The binder covered a largely helical face of phosphoribosyl-ATP pyrophosphatase from Coriobacteriia, a surface where glutamates, aspartates and lysines lie among exposed tyrosines. The binder was an antibody Fv with a heavy chain (HC) and a light chain (LC). All structures and binding outcomes described here were estimated by computation, and none was measured.

Target sequence: MGVRTANVQDGNIGQTMEGLAATIHGRREASPEASYTAKLLQGEEDSLLKKVIEEAGEVVMACKDNDRDHIRYEAGDLVYHLLVVLERYGVTIDELAGELNARMK

Starting Fv: VH: EVQLVESGGGLVQPGGSLRLSCAASGYTFSDYAINWVRQAPGKGLEWVGRIETNDGDTQYSGKFKGRFTISADTSKNTAYLQMNSLRAEDTAVYYCARDFLYSGSLRGVWGQGTLVTVSS VL: DIQMTQSPSSLSASVGDRVTITCRSSQSYTDDFPIYYIEWYQQKPGKAPKLLIYKNFNLQSGVPSRFSGSGSGTDFTLTISSLQPEDFATYYCFQYLLDSNTFGQGTKVEIK

Numbering is sequential along each chain. Antibody residues carry HC or LC, and unprefixed residues belong to the target. In the starting model, LC CDR1 lay across Arg27, Tyr36 and Tyr80, LC CDR2 reached His70, Tyr73 and nearby acids, and LC CDR3 met Tyr36 and Lys39. HC CDR3 followed the helix from Lys50 to Met61. Each variant was built on, and compared with, the best design so far, called the baseline.

Changing LC Asp32 to Val was predicted to be beneficial. The CDR1 aspartate had rested against Thr23 and Arg27 and formed a salt bridge with the latter. Valine kept the packing, while neighboring LC Asp31 took over the bridge, suggesting that one acid was enough here. Although LC Tyr37 and LC Tyr54 lost hydrogen bonds, this variant became the baseline.

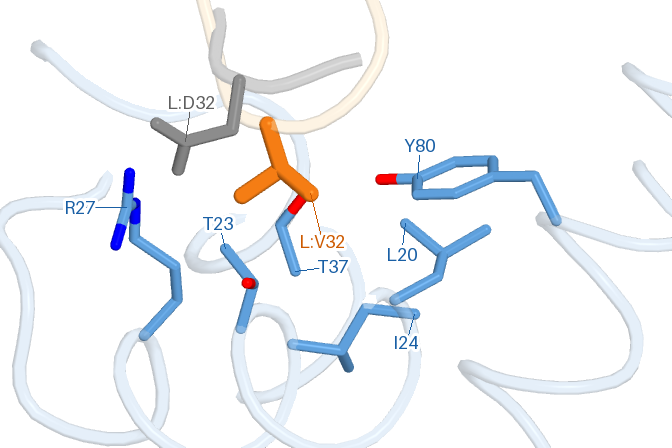
LC Asp32 to Val near Thr23 and Arg27, with the old side chain gray, the new one orange and target residues blue. Throughout, dashed lines are the polar contacts of just the one model drawn; the text goes by what most predictions agree on, which may be fewer bonds.

HC Arg107 to Trp, together with LC Tyr96 to His, was predicted to be neutral. In HC CDR3, tryptophan gave up the salt bridge to Glu58 and found no lasting partner. The LC CDR3 histidine only grazed Lys51 and Glu54, as tyrosine had. New salt bridges from LC Lys55 to Glu58 and from HC Glu52 to Lys50 may have offset the loss. The baseline was unchanged.

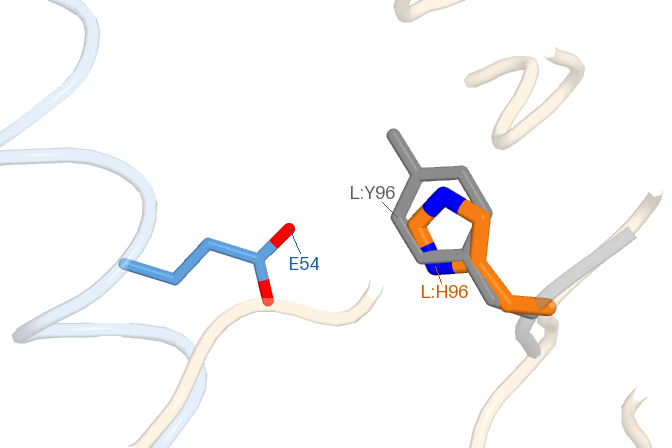
LC Tyr96 to His beside target Glu54.

The pairing of LC Ile38 to Val with LC Asn58 to Arg was disfavored by the calculation. Neither residue at LC 38 engaged the target. In CDR2, arginine lay against His70 and Tyr73 but lacked the asparagine's hydrogen bond to Arg4. Placing a positive charge near that target arginine may have been costly, though the edits were not separated. Both were dropped.

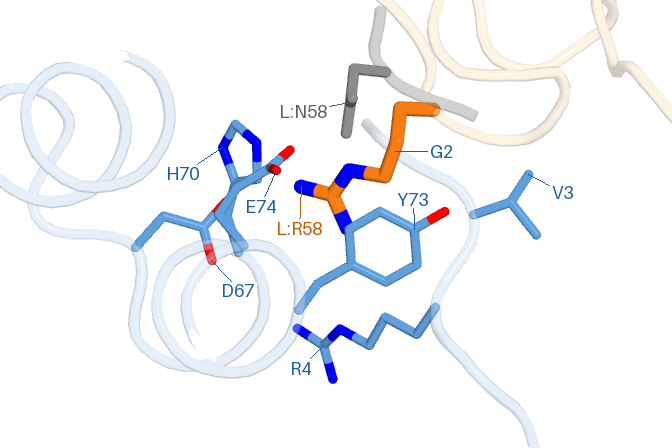
LC Asn58 to Arg among target Arg4, Asp67, His70 and Tyr73.

HC Ser105 to Gly and LC Ile35 to Val together gave a predicted gain. The HC CDR3 position had no stable contact before or after. In LC CDR1, isoleucine had leaned on Asp77 and Tyr80, whereas valine sat against Tyr36, Tyr80 and His81. Aromatic neighbors plausibly suited a nonpolar side chain better than a carboxylate did, but glycine could also have eased the shape of its loop. Both edits were carried forward.

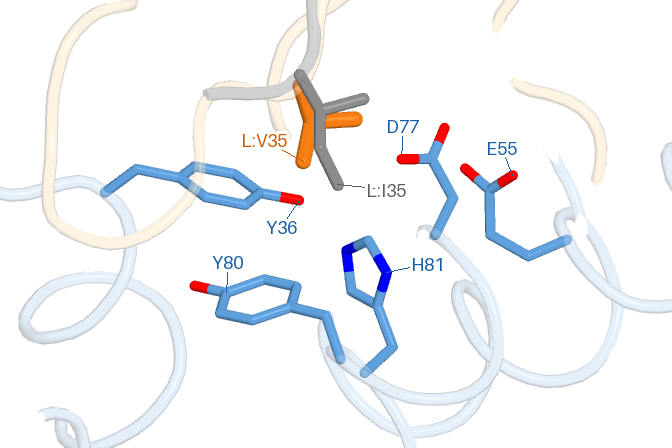
LC Ile35 to Val with target Tyr36, Asp77, Tyr80 and His81.

A variant with LC Gln27 to Asn and LC Tyr37 to Pro was expected to reduce affinity sharply. The shorter amide preserved the hydrogen bond to Lys39. Proline, further along CDR1, lost both the tyrosine's packing against Lys51 and its hydrogen bond to Glu55. That made it the likelier cause, especially since proline also constrains the backbone. The baseline stood.

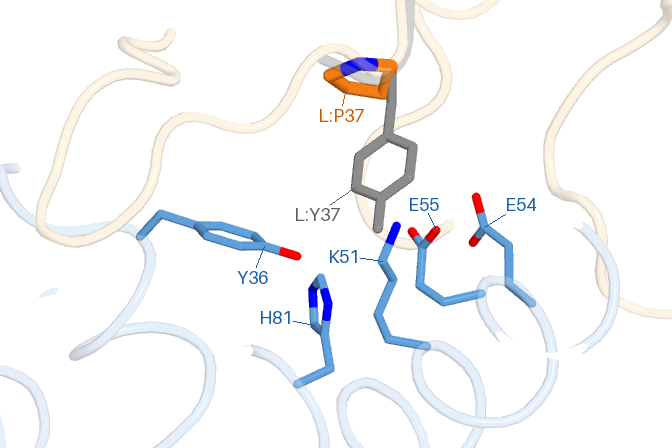
LC Tyr37 to Pro near target Lys51, Glu55 and His81.

Combining HC Arg107 to Gln with LC Phe57 to Leu produced a large predicted loss. Uncharged glutamine could not maintain the salt bridge to Glu58. In LC CDR2, phenylalanine had touched both Arg4 and Tyr73, while leucine reached only Tyr73. An aromatic face offers arginine a broad, electron-rich surface that leucine lacks, so either edit could have contributed. Neither was kept.

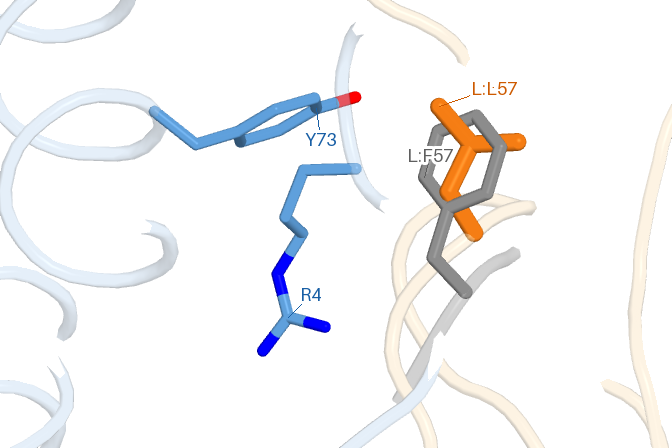
LC Phe57 to Leu alongside target Arg4 and Tyr73.

With LC Gln27 to Arg and LC Tyr96 to Leu, the design was inferior by the score. Arginine traded the glutamine's hydrogen bond to Lys39 for packing against Glu33 and a hydrogen bond to its backbone. Leucine lost the tyrosine's faint contact with Lys51 and Glu54. The new loop contacts apparently did not repay what was given up, and the variant was set aside.

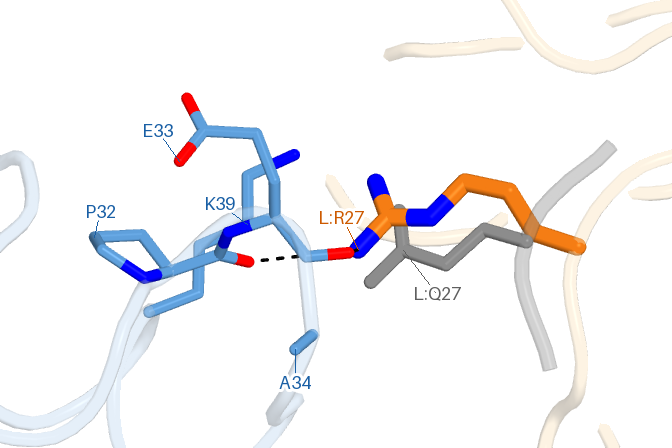
LC Gln27 to Arg by target Glu33 and Lys39.

LC Asp31 to Ser plus LC Tyr37 to Phe was predicted to be strongly deleterious. In the baseline, the aspartate bridged to Arg27 and hydrogen-bonded with Ser35, Thr37 and the backbone of Tyr36, while LC Tyr37 bonded to Glu55. The variant could not be placed reliably on the target, so its contacts were unknown. Removing the carboxylate and the phenolic hydroxyl together may have loosened CDR1. The edits were discarded.

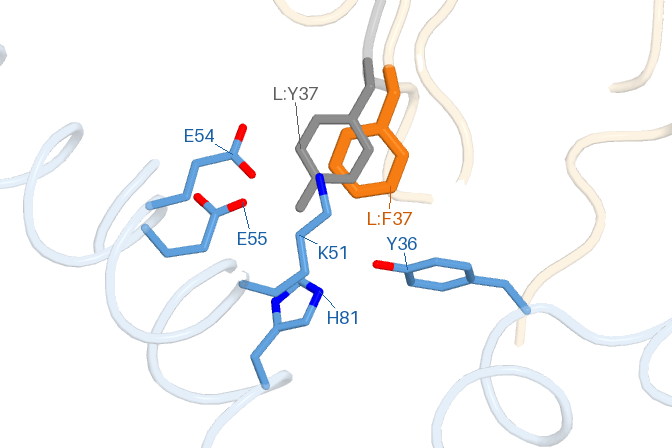
LC Tyr37 to Phe with target Tyr36, Lys51 and Glu55.

The calculation assessed HC Phe100 to Arg together with LC Phe33 to Trp and favored the pair. The HC CDR3 phenylalanine had no persistent contact in the baseline, whereas arginine formed a salt bridge to Glu58. In LC CDR1, tryptophan retained Gly76 and Tyr80, reached Leu20 and hydrogen-bonded to Asp77. An indole, with its large ring and NH donor, seemed well matched to a nonpolar patch edged by an acid. The backbone of HC Gly104 also gained a hydrogen bond to Glu54. This became the baseline.

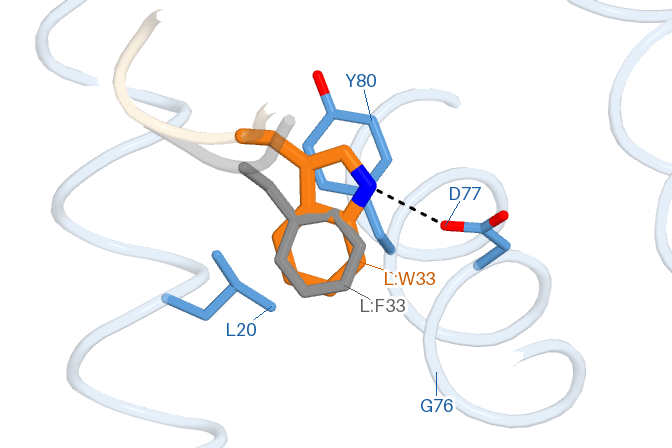
LC Phe33 to Trp among target Leu20, Gly76, Asp77 and Tyr80.

HC Arg100 to Val with LC Leu98 to Ser was far inferior by the score. Valine gave up the new bridge to Glu58, and the HC Gly104 hydrogen bond disappeared too. The LC CDR3 leucine had nestled among Tyr36, Lys39, Leu40 and Lys51, while serine merely brushed Lys39 and Ser47. Lysines have long hydrocarbon stems, so this site was probably more hydrophobic than its charges suggested. The baseline was retained.

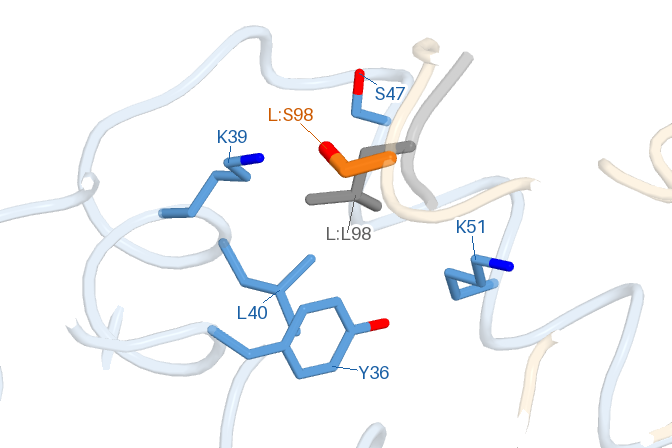
LC Leu98 to Ser amid target Tyr36, Lys39, Leu40, Ser47 and Lys51.

Returning LC Trp33 to Phe while changing LC Asn58 to Arg was expected to reduce affinity. Phenylalanine lost the reach to Leu20 and the hydrogen bond to Asp77. Arginine made salt bridges to Asp65 and Asp67 and kept a hydrogen bond to His70, but again forfeited the one to Arg4. Added salt bridges thus did not guarantee a predicted gain, perhaps because pairing charges strips away their water. Neither edit was adopted.

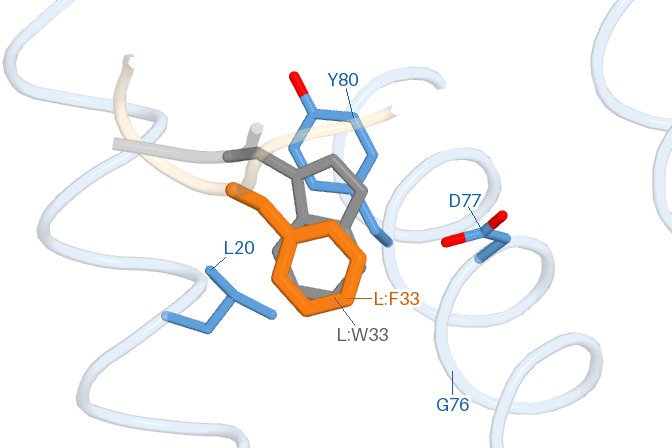
LC Trp33 to Phe with target Leu20, Gly76, Asp77 and Tyr80.

LC Lys55 to Val and LC Leu98 to Met were, as a pair, heavily disfavored by the calculation. The CDR2 lysine had formed salt bridges with Glu55, Glu74 and Asp77, and valine left this acidic cluster without that countercharge. Methionine preserved much of the leucine's packing, exchanging Lys51 for Ser47. The missing lysine was therefore the more plausible cause, although HC CDR3 also lost contacts with Glu54. The variant was rejected.

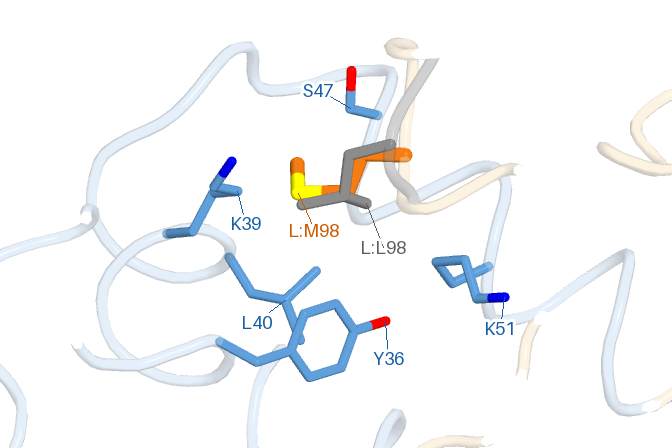
LC Leu98 to Met near target Tyr36, Lys39, Leu40, Ser47 and Lys51.

HC Ser30 to Thr was expected to leave affinity about the same. Neither side chain at this CDR1 position held a contact with the target, so the extra methyl group presumably had nothing to act on. Serine stayed in the baseline.

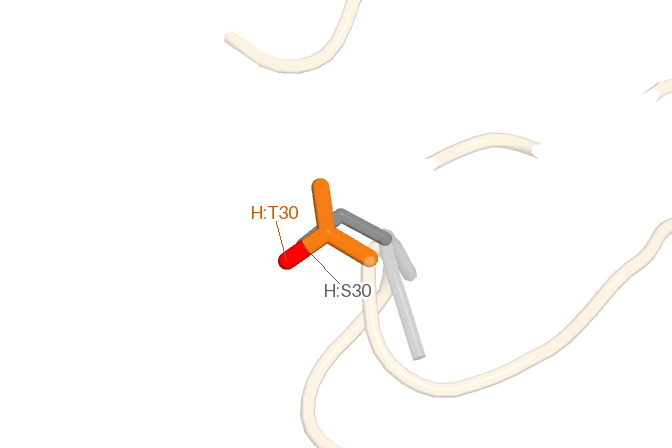
HC Ser30 to Thr, with no target residue near enough to draw.

Editing HC Arg107 to Leu and LC Tyr36 to Met led to a predicted loss. Leucine could not replace the salt bridge to Glu58. The LC CDR1 tyrosine had rested against target Tyr73, which methionine scarcely reached. New contacts from HC Glu52 and LC Tyr29 apparently fell short of compensating, and the baseline remained.

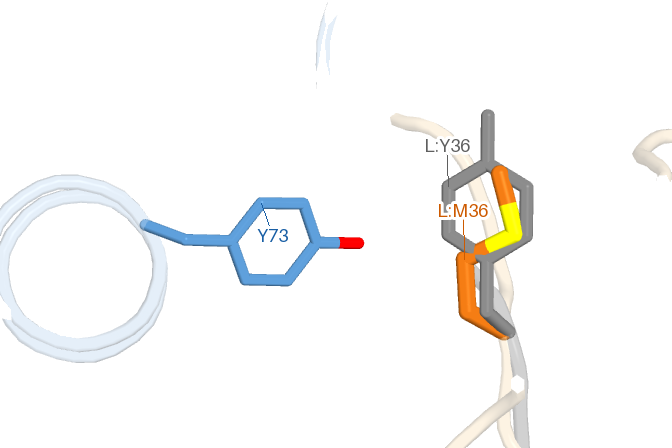
LC Tyr36 to Met next to target Tyr73.

HC Asp99 to Ser, made with LC Thr30 to Asp, was expected to enhance affinity. Neither position, in HC CDR3 and LC CDR1 respectively, engaged the target before or after, so direct contacts did not explain the result. Their neighbors did change: HC Arg100 gained packing against Met61, and LC Tyr29 against Glu33 and Tyr36. Altered loop shape, or less negative charge near the target's acidic helix, might have been responsible. Both edits entered the baseline.

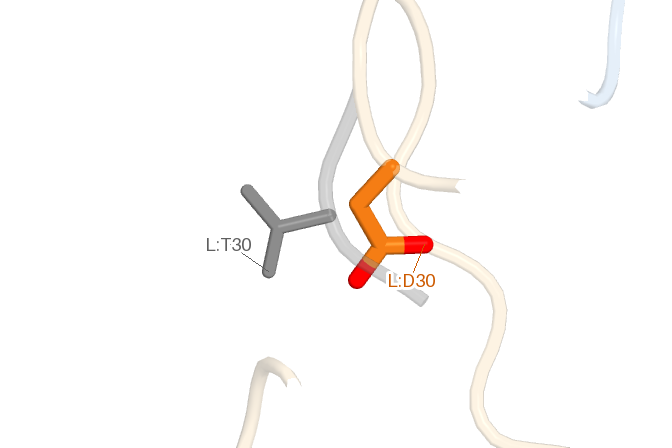
LC Thr30 to Asp, with no target residue within drawing range.

On its own, HC Arg107 to Ser was predicted to be deleterious. Serine lost the salt bridge to Glu58 and made no replacement contact, while LC Tyr37 and LC Leu98 each lost an interaction with Lys51. This single edit suggested that the arginine was useful even with HC Arg100 present. It also fitted the idea that the earlier tryptophan variant had been compensated elsewhere. Arginine was kept.

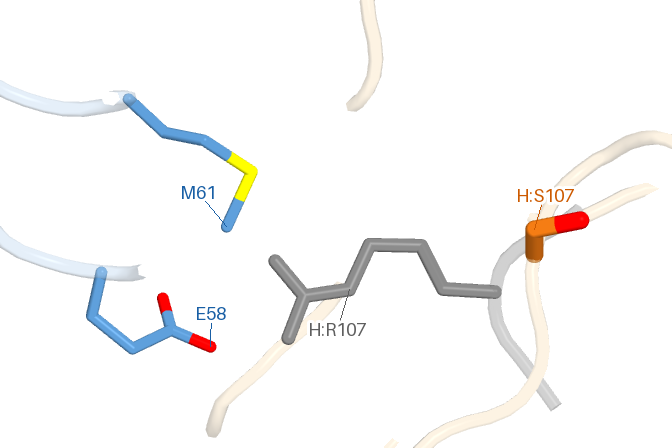
HC Arg107 to Ser beside target Glu58 and Met61.

LC Tyr37 to Leu combined with LC Tyr96 to Trp brought a steep predicted loss. LC Tyr37 had lain against Lys51 and hydrogen-bonded to both Lys51 and Glu55. Leucine, which has no polar tip, made only glancing contact with Lys51. The CDR3 tryptophan did settle against that lysine, but seemingly could not stand in for the lost interactions. The edits were not carried forward.

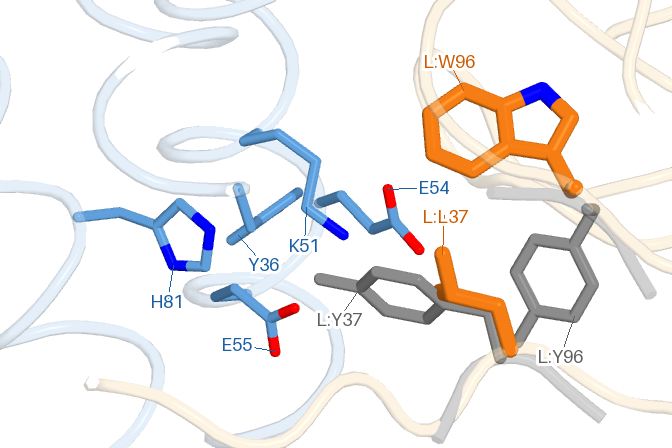
LC Tyr37 to Leu and LC Tyr96 to Trp with target Lys51, Glu54 and Glu55.

The best design overall carried HC Asp99 to Ser, HC Phe100 to Arg, HC Ser105 to Gly, LC Thr30 to Asp, LC Asp32 to Val, LC Phe33 to Trp and LC Ile35 to Val. It was far superior to the start by the score, and its interface was modelled with confidence.

Final Fv: VH: EVQLVESGGGLVQPGGSLRLSCAASGYTFSDYAINWVRQAPGKGLEWVGRIETNDGDTQYSGKFKGRFTISADTSKNTAYLQMNSLRAEDTAVYYCARSRLYSGGLRGVWGQGTLVTVSS VL: DIQMTQSPSSLSASVGDRVTITCRSSQSYDDVWPVYYIEWYQQKPGKAPKLLIYKNFNLQSGVPSRFSGSGSGTDFTLTISSLQPEDFATYYCFQYLLDSNTFGQGTKVEIK

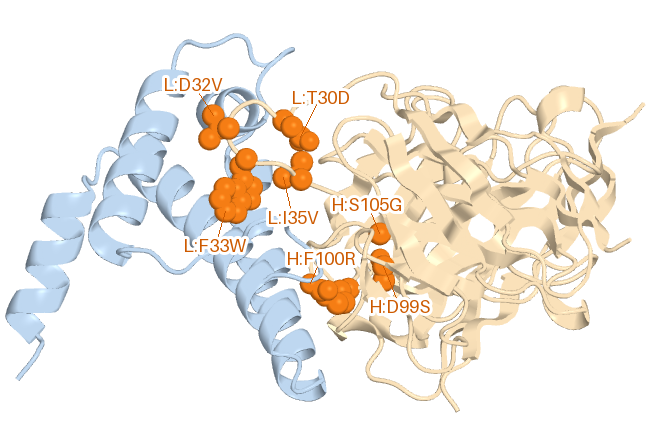
The whole final complex, with the target pale blue, the binder pale orange and side chains that differ from the start as orange spheres.

Against this target, the predictions favored positive side chains facing the acidic helices: LC Lys55 at Glu55, Glu74 and Asp77, and HC Arg100 and HC Arg107 at Glu58. In LC CDR1, they favored an acid at LC 31 for Arg27, compact valines at LC 32 and LC 35, and aromatics able to both pack and hydrogen-bond, namely LC Trp33 and LC Tyr37. The preferred interface also retained an aromatic ring at LC 57 and a neutral amide at LC 58 beside Arg4, with leucine at LC 98 in the patch around Tyr36 and Leu40.

The calculations argued against replacing LC Tyr37, as every variant that did so suffered a large predicted loss. They also disfavored variants that removed those positive charges, shrank the nonpolar contacts at LC 33, LC 57 or LC 98, or put arginine at LC 27 or LC 58. Because most edits came in pairs, the most direct evidence for individual preferences was for valine over aspartate at LC 32 and arginine over serine at HC 107.